The target, a helix-turn-helix conjugative transposon-like domain-containing protein from Listeria, or possibly one domain of it: MSKGKYIHFDTLVSAKTGDIVAIQDILNQFRGYIISRSLRTAYRPDGSLYQYIDTDVQHKMETDLIEAIYKFEIR

The starting binder, a nanobody (VHH) of 116 residues: EVQLVESGGGLVQPGRSLTLSCAASGFTVSNAILGWYRQAPGKQRELVAAIWGGITRYADSVKGRFTISRDNAKNSIYLQMNSLRPEDTALYYCAAFDFSTRNRYWGQGTQVTVSS

Predicted structure:
Amino acid sequence: MSKGKYIHFDTLVSAKTGDIVAIQDILNQFRGYIISRSLRTAYRPDGSLYQYIDTDVQHKMETDLIEAIYKFEIR
Amino acid sequence: EVQLVESGGGLVQPGRSLTLSCAASGFTVSNAILGWYRQAPGKQRELVAAIWGGITRYADSVKGRFTISRDNAKNSIYLQMNSLRPEDTALYYCAAFDFSTRNRYWGQGTQVTVSS
Repeated sequence: MSKGKYIHFDTLVSAKTGDIVAIQDILNQFRGYIISRSLRTAYRPDGSLYQYIDTDVQHKMETDLIEAIYKFEIR
Repeated sequence: EVQLVESGGGLVQPGRSLTLSCAASGFTVSNAILGWYRQAPGKQRELVAAIWGGITRYADSVKGRFTISRDNAKNSIYLQMNSLRPEDTALYYCAAFDFSTRNRYWGQGTQVTVSS
């Protein structure tokens, strides 16, 4: 979360209680950062470059963020 | 099409118990953060209880009286409400954040009324 958005304290407190509204808000706030870290580059048949999102990376990052907030200590 | 269908609400006297049920379809409850919420007229919606994995959390106002549980085989969640008080009167609805769809879903609610 180094240079992305800052989580409002009340939202973080709500997310730690398991409030799914707050959890969605946090995911929305970090969507741009998560997507930027999920981009990959590939070639078109004409040789030009394009970018696409690796959704496996995106989803893992989202899950890891929520797990860090909600499941602070896992048994 | 995701659905959450609550049942078990009703009119009860103070001190009695109710069990609310929420049947989920369109996603698997084991891959979701699940919760019960309530909203009384003129008040803000509040989280009552949440469950993910084996971890449960409760609002202070219901600790020791309410228990959330999950049955993966029936794809359902429950709220056992004991020692009900008039202040527990509200529309109760279950909600989920499903990790497969990355979306949150809400049921339509079941009314609980605690009154003499």

The site was mostly helical. One part ran from target Lys16 to Leu27 and included a short loop at Gly18 and Asp19, followed by the hydrophobic Ile20, Val21 and Ile23. The other was a helical face carrying Glu62, Ile66, Glu67 and Tyr70. The nanobody met this surface with all three CDRs and several framework residues.

Every structure and binding outcome here came from computation, not experiment. Residues are numbered sequentially along each chain, without an antibody numbering scheme. Each trial was made from, and compared with, the best design so far, called the parent sequence.

## Trial 1: Methionine at 57

In CDR2, p.Arg57Met made the nanobody a poorer predicted binder. Arg57 had hydrogen-bonded to the backbone of target Lys16 and Tyr70 while lying against Thr17 and Tyr70. Methionine is long and flexible too, but its side chain cannot donate those bonds. That may explain the loss, although the variant could not be placed reliably. The parent sequence was kept.

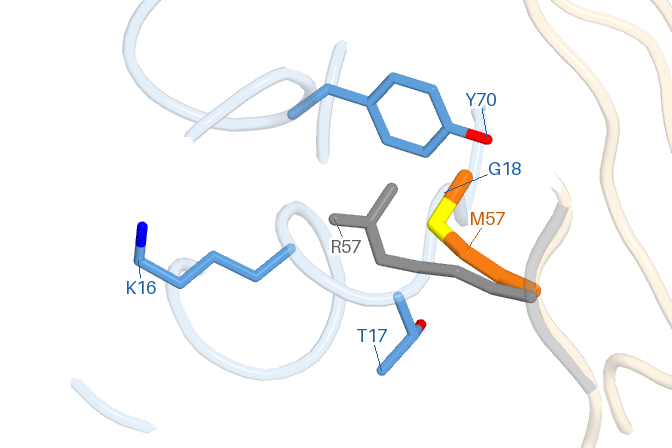
The p.Arg57Met variant laid onto the parent's pose, with the old side chain gray, the new one orange, and target Lys16, Thr17, Gly18 and Tyr70 blue. Only one of the repeated predictions is pictured each time, with dashes for its possible hydrogen bonds; the text goes by what most predictions agree on, which may be fewer bonds.

## Trial 2: Aspartate at 55

The computed outcome for p.Ile55Asp in CDR2 was a gain over the parent sequence. Ile55 had rested on target Lys71 and made a backbone hydrogen bond to Tyr70, whereas Asp55 simply packed against Tyr70. New contacts also appeared in CDR3: binder Phe99 reached target Glu62, binder Arg102 met target Gln58, and binder Arg104 hydrogen-bonded to target Gln24. The benefit may therefore have come from a small reseating of the whole nanobody. Asp55 was carried forward.

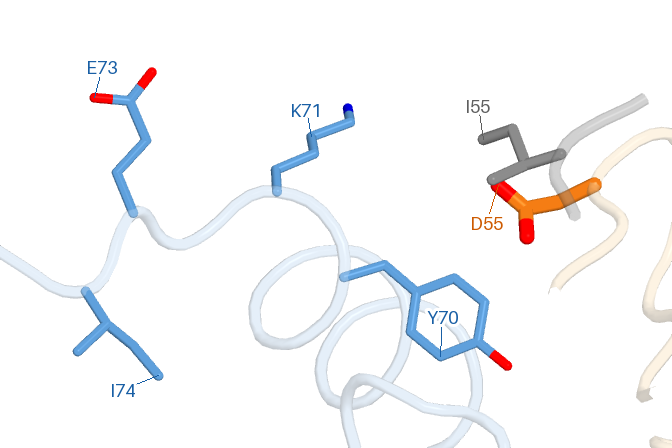
The p.Ile55Asp mutation beside target Tyr70, Lys71, Glu73 and Ile74.

## Trial 3: Phenylalanine at 55

Predicted binding after p.Asp55Phe was about the same. The ring kept the contact with target Tyr70 and extended to Glu67 and Lys71, while binder Arg57 regained a hydrogen bond to the Tyr70 backbone. The wider contact brought no clear advantage, but the result suggested that a negative charge was not essential here. Asp55 stayed.

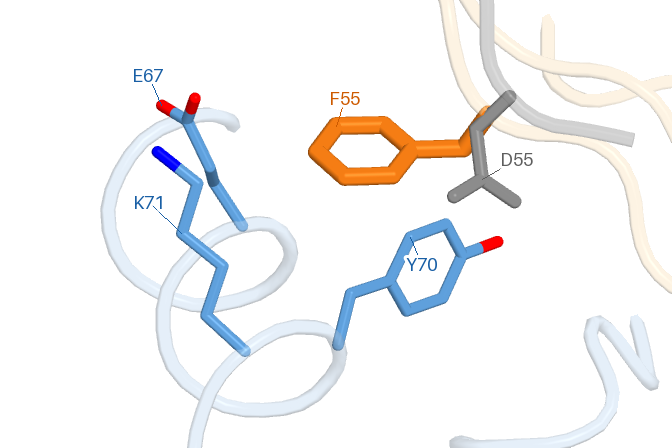
The p.Asp55Phe mutation with target Glu67, Tyr70 and Lys71.

## Trial 4: Glutamine at 97

The p.Phe97Gln mutation in CDR3 severely compromised predicted affinity. Phe97 had sat against Ile20, Gln24 and Leu27, on successive turns of a target helix. The variant had no dependable bound position, but a flexible polar amide would probably cover this largely hydrophobic patch poorly. Phe97 was retained.

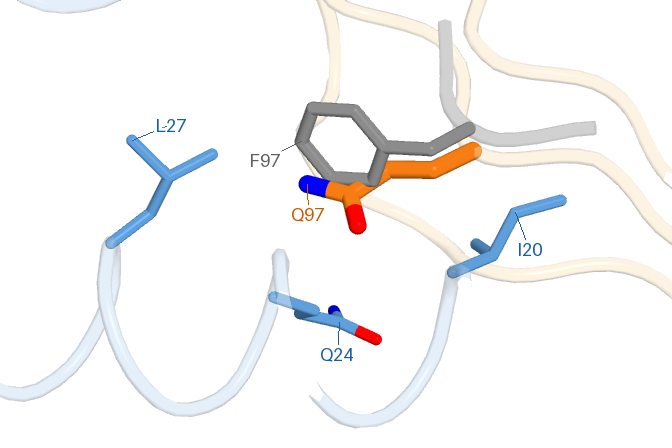
The p.Phe97Gln mutation with target Ile20, Gln24 and Leu27.

## Trial 5: Tyrosine at 52

With p.Trp52Tyr in CDR2, modelled affinity fell. The indole had spanned target Thr63, Ile66, Glu67 and Tyr70, and the smaller tyrosine ring reached only Ile66 and Tyr70. Aromatic character alone was apparently not enough, with the breadth of the ring also mattering on this helical face. The parent sequence kept Trp52.

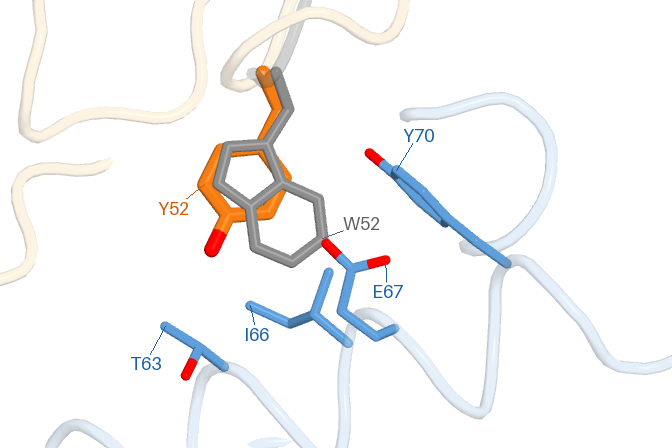
The p.Trp52Tyr mutation with target Thr63, Ile66, Glu67 and Tyr70.

## Trial 6: Leucine at 105

At the end of CDR3, p.Tyr105Leu made predicted binding far worse. Tyr105 had only grazed target Ile20, and the leucine variant could not be positioned with confidence. So slight a contact did not explain the loss, though the tyrosine may have helped support the binder's own loop. The mutation was dropped.

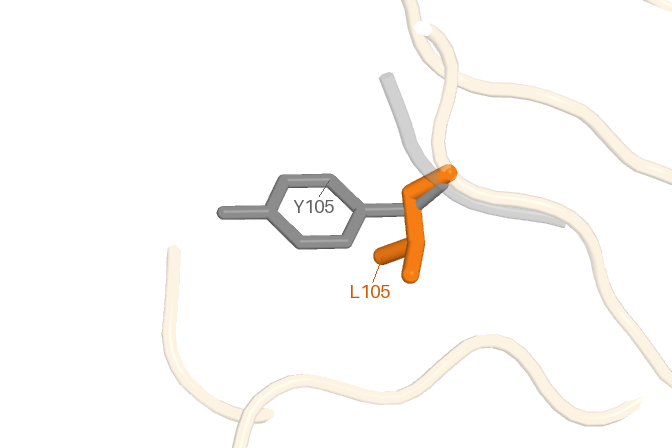
The p.Tyr105Leu variant laid onto the parent's pose, with no target residue near enough to draw.

## Trial 7: Threonine at 97

Against the parent sequence, p.Phe97Thr gave a large predicted loss. The ring's packing on target Ile20, Gln24 and Leu27 gave way to an uncertain binding arrangement. Threonine is short, branched and partly polar, so like glutamine it probably could not replace a broad nonpolar face. Phe97 again remained.

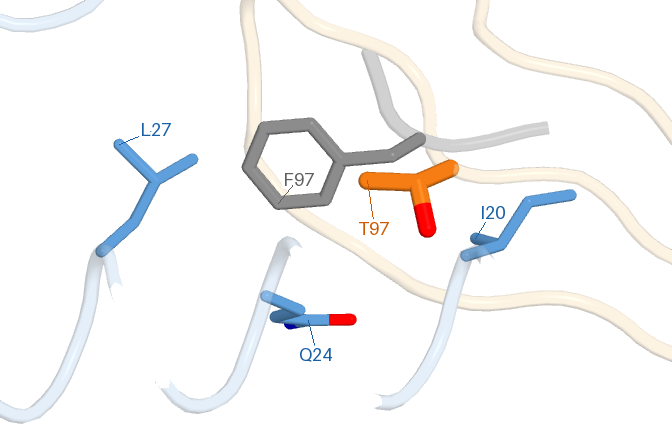
The p.Phe97Thr mutation beside target Ile20, Gln24 and Leu27.

## Trial 8: Valine at 100

After p.Ser100Val in CDR3, computed binding was much weaker. Neither residue touched the target consistently, so the contacts offered no explanation. One possibility is that a beta-branched side chain disturbed the loop between binder Phe99 and Arg102, both of which did meet the target. Valine was not adopted.

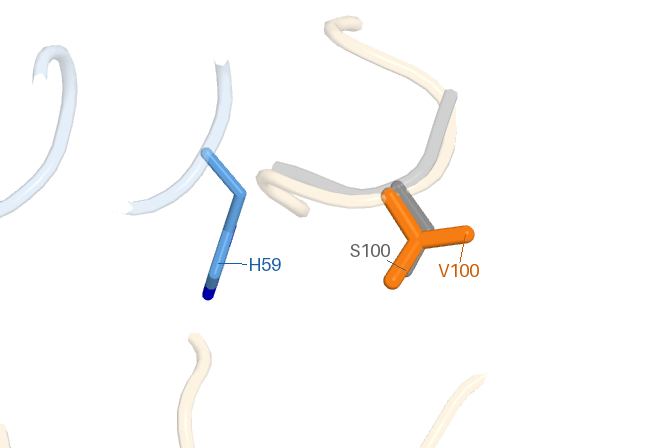
The p.Ser100Val mutation, shown with target His59.

## Trial 9: Positions 57, 99 and 104

Together, p.Arg57Leu in CDR2 and p.Phe99Leu and p.Arg104Lys in CDR3 sharply reduced predicted affinity. In the parent, Arg57 bonded to the backbone of target Lys16, Phe99 covered target Glu62, Thr63 and Ile66, and Arg104 lay across target Ile20 and Val21 while bonding to Gln24.

The mutations removed a hydrogen-bonding group, shrank a ring to an aliphatic chain and exchanged one positive side chain for another. No reliable complex emerged, and the loss could not be assigned to any one change. None was kept.

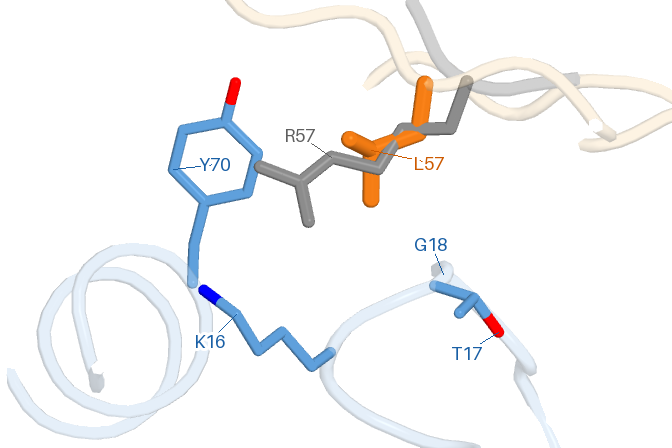
The p.Arg57Leu mutation with target Lys16, Thr17, Gly18 and Tyr70.

## Trial 10: Methionine at 96

When p.Ala96Met went into the base of CDR3, expected affinity dropped steeply. Ala96 had made only glancing contact with target Ile20, and the variant's placement was uncertain. The much longer side chain may have crowded the loop next to binder Phe97, although the contacts did not establish this. Alanine stayed.

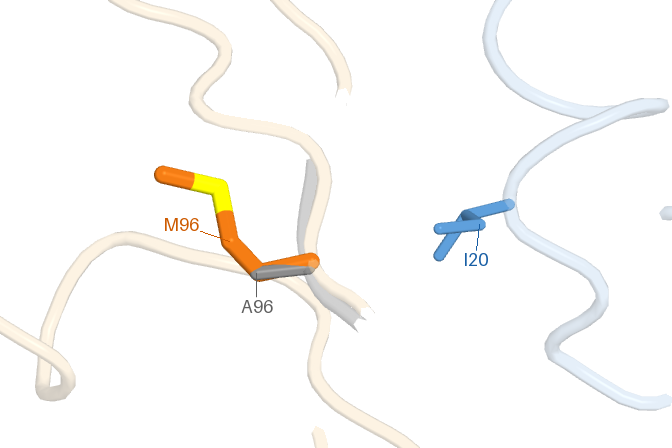
The p.Ala96Met variant laid onto the parent's pose, with target Ile20.

## Trial 11: Positions 52, 99 and 102

Combining p.Trp52Val, p.Phe99Gln and p.Arg102Leu made a far poorer predicted binder. All three original residues had engaged the same target helix: Trp52 from Thr63 to Tyr70, Phe99 from Glu62 to Ile66, and Arg102 through a hydrogen bond to Gln58 and a salt bridge to Glu62.

Removing two rings and a charge plausibly loosened the hold on that helix. The variant had no trustworthy bound geometry, and the individual effects could not be separated. The parent sequence stood.

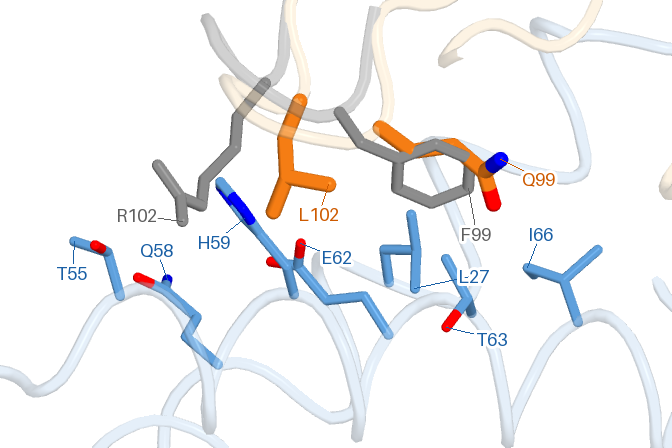
The p.Arg102Leu and p.Phe99Gln mutations laid onto the parent's pose, with target residues including Gln58, Glu62, Thr63 and Ile66.

## Trial 12: Alanine at 55

The modelled outcome for p.Asp55Ala was a large loss relative to the parent sequence. Asp55 had leaned on target Tyr70, while the alanine variant could not be seated with any certainty. Isoleucine, aspartate and phenylalanine had all reached Tyr70 or Lys71 despite their different chemistry, so a methyl group may simply have been too short. Asp55 was kept.

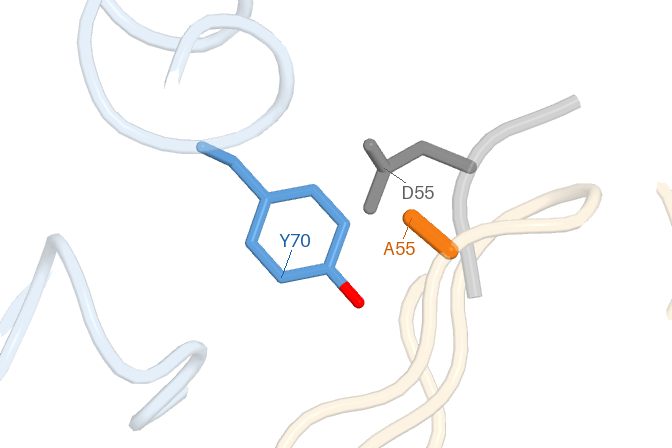
The p.Asp55Ala mutation beside target Tyr70.

## Trial 13: Positions 54, 100 and 104

After p.Gly54Ser in CDR2 and p.Ser100Ala and p.Arg104Ile in CDR3, predicted binding was stronger. Positions 54 and 100 had no persistent target contact before or after. Ile104 gave up arginine's hydrogen bond to target Gln24 but packed against Ile20, Val21 and Gln24, a sensible setting for an aliphatic side chain. Binder Arg102 also came close to the like charge of target Arg31.

Ile104 offered the most visible explanation, but no variant isolated it. Alanine at 100, unlike valine earlier, was at least tolerated in this combination. All three mutations entered the parent sequence.

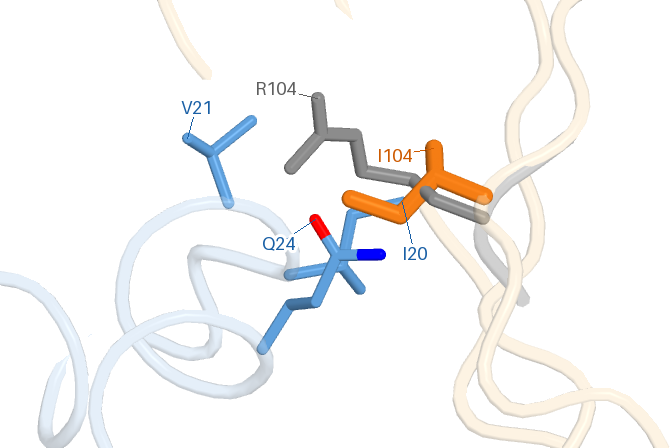
The p.Arg104Ile mutation with target Ile20, Val21 and Gln24.

## Trial 14: Valine at 52

On its own, p.Trp52Val greatly weakened computed affinity. Where tryptophan had covered target Thr63, Ile66, Glu67 and Tyr70, valine touched only Tyr70. The binder's framework Tyr37 also lost its packing against target Ile20. Taken with the milder loss for tyrosine, this suggested that the penalty grew as the side chain covered less of the helix. Trp52 remained.

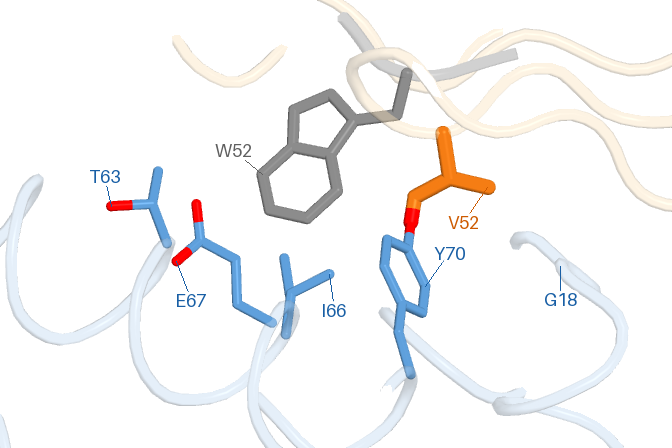
The p.Trp52Val mutation with target Gly18, Thr63, Ile66, Glu67 and Tyr70.

## Trial 15: Tyrosine at 97

With p.Phe97Tyr in the binder, predicted affinity rose. Tyrosine preserved the ring's contacts with target Ile20, Gln24 and Leu27, and Ile33 in the binder's CDR1 gained a contact with target Ile66. No hydrogen bond to the target appeared for the new hydroxyl, so the gain may have reflected a subtle improvement in fit. Tyr97 was carried forward.

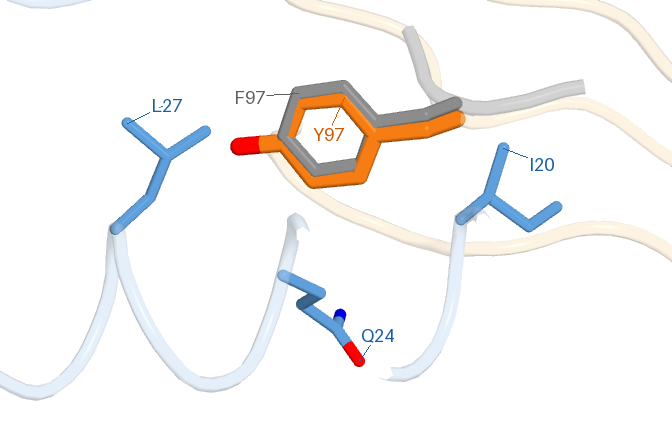
The p.Phe97Tyr mutation with target Ile20, Gln24 and Leu27.

## Trial 16: Glutamate at 97

The p.Tyr97Glu mutation made modelled binding far worse. Glutamate kept contact with target Gln24 but lost the hydrophobic Ile20 and Leu27, which are poor partners for a carboxylate. The disturbance also spread: binder Leu47 left target Thr17, binder Phe99 left target Thr63, and binder Arg102 lost its hydrogen bond to target Gln58. The parent sequence kept Tyr97.

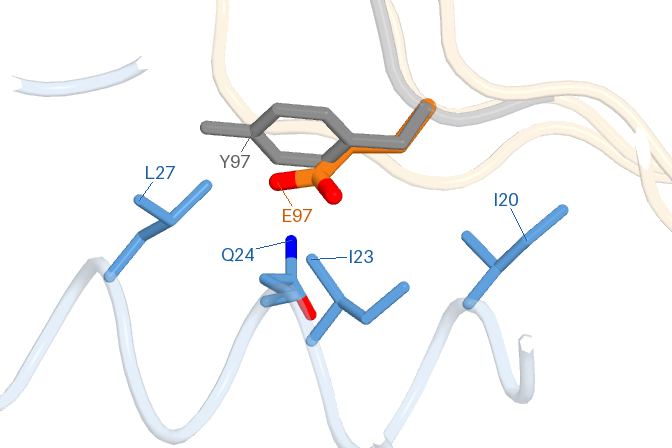
The p.Tyr97Glu mutation with target Ile20, Ile23, Gln24 and Leu27.

## Trial 17: Tyrosine at 57

Compared with the parent sequence, p.Arg57Tyr produced a large computed loss. Tyrosine still touched target Thr17 but lost the packing on Tyr70 and the hydrogen bond to the Lys16 backbone. Binder Ile33 also parted from target Ile66. Arginine had sat near the positive charge of Lys16, yet its bonding and reach apparently outweighed any repulsion. Arg57 was retained.

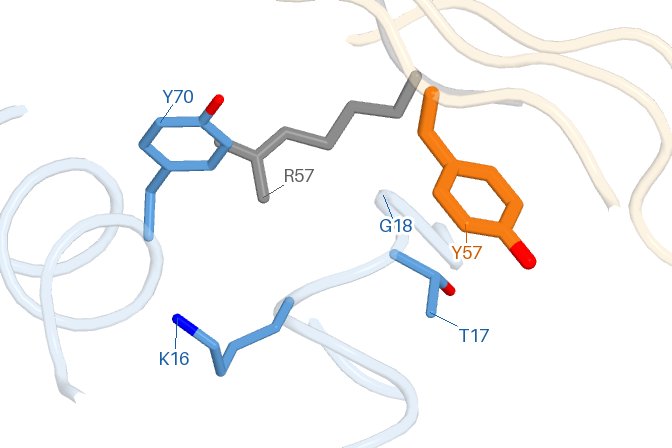
The p.Arg57Tyr mutation with target Lys16, Thr17, Gly18 and Tyr70.

## Trial 18: Tyrosine at 102

Predicted binding after p.Arg102Tyr in CDR3 was much weaker. Tyrosine kept the backbone hydrogen bond to target Gln24, bonded to Gln58 and Glu62, and packed against Arg31 and Glu62. It removed the like-charge pairing with Arg31, but also the salt bridge to Glu62, and binder Phe99 lost contact with target Thr63. Neutral hydrogen bonds seemed a poor substitute for the charge pair, and Arg102 stayed.

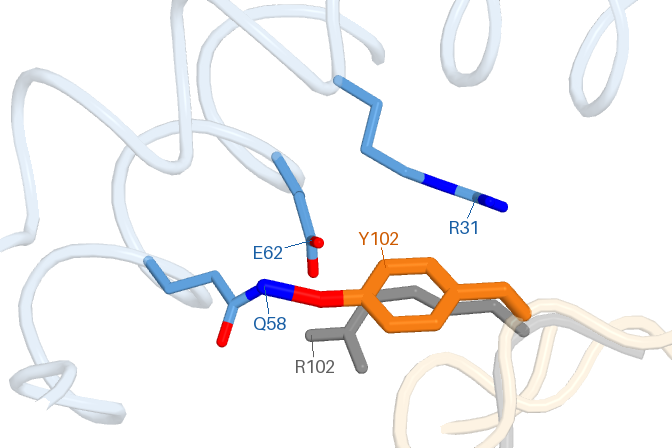
The p.Arg102Tyr mutation with target Arg31, Gln58 and Glu62.

## The best design and what the target favored

The best design overall was the one from trial 15: EVQLVESGGGLVQPGRSLTLSCAASGFTVSNAILGWYRQAPGKQRELVAAIWGSDTRYADSVKGRFTISRDNAKNSIYLQMNSLRPEDTALYYCAAYDFATRNIYWGQGTQVTVSS

It differed from the start by p.Gly54Ser, p.Ile55Asp, p.Phe97Tyr, p.Ser100Ala and p.Arg104Ile. Its predicted binding was far better than that of the starting nanobody, and its interface was modelled with confidence.

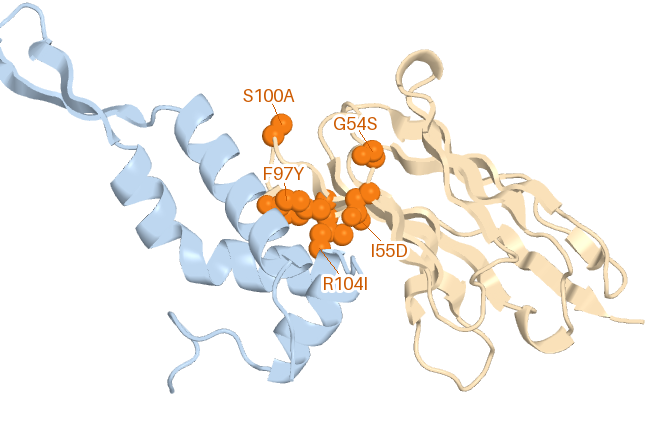
The whole final complex, with the target pale blue, the binder pale orange and the side chains that differ from the start as orange spheres.

The predictions favored a large aromatic residue on each part of the site. Binder position 97 did best with tyrosine, then phenylalanine, over target Ile20, Gln24 and Leu27, while glutamine, threonine and glutamate all fared badly. Position 52 preferred the full breadth of tryptophan along the target helix from Thr63 to Tyr70. The predictions also favored two arginines despite nearby positive charges: Arg57 for the backbone of target Lys16, and Arg102 for target Gln58 and Glu62.

Beside target Tyr70, binder position 55 did about equally well with aspartate or phenylalanine, less well with isoleucine and poorly with alanine. Binder Phe99 against target Ile66 and binder Ile104 against target Ile20 and Val21 looked well matched, but both positions were varied only alongside others. Ile33 and framework Tyr37, Leu47 and Ala50 lined the target's short loop and its flanks, and were never varied. Finally, the predictions argued against methionine at binder position 96, valine at 100 and leucine at 105. Those positions made little or no target contact, but may have kept CDR3 in shape to present the residues that did.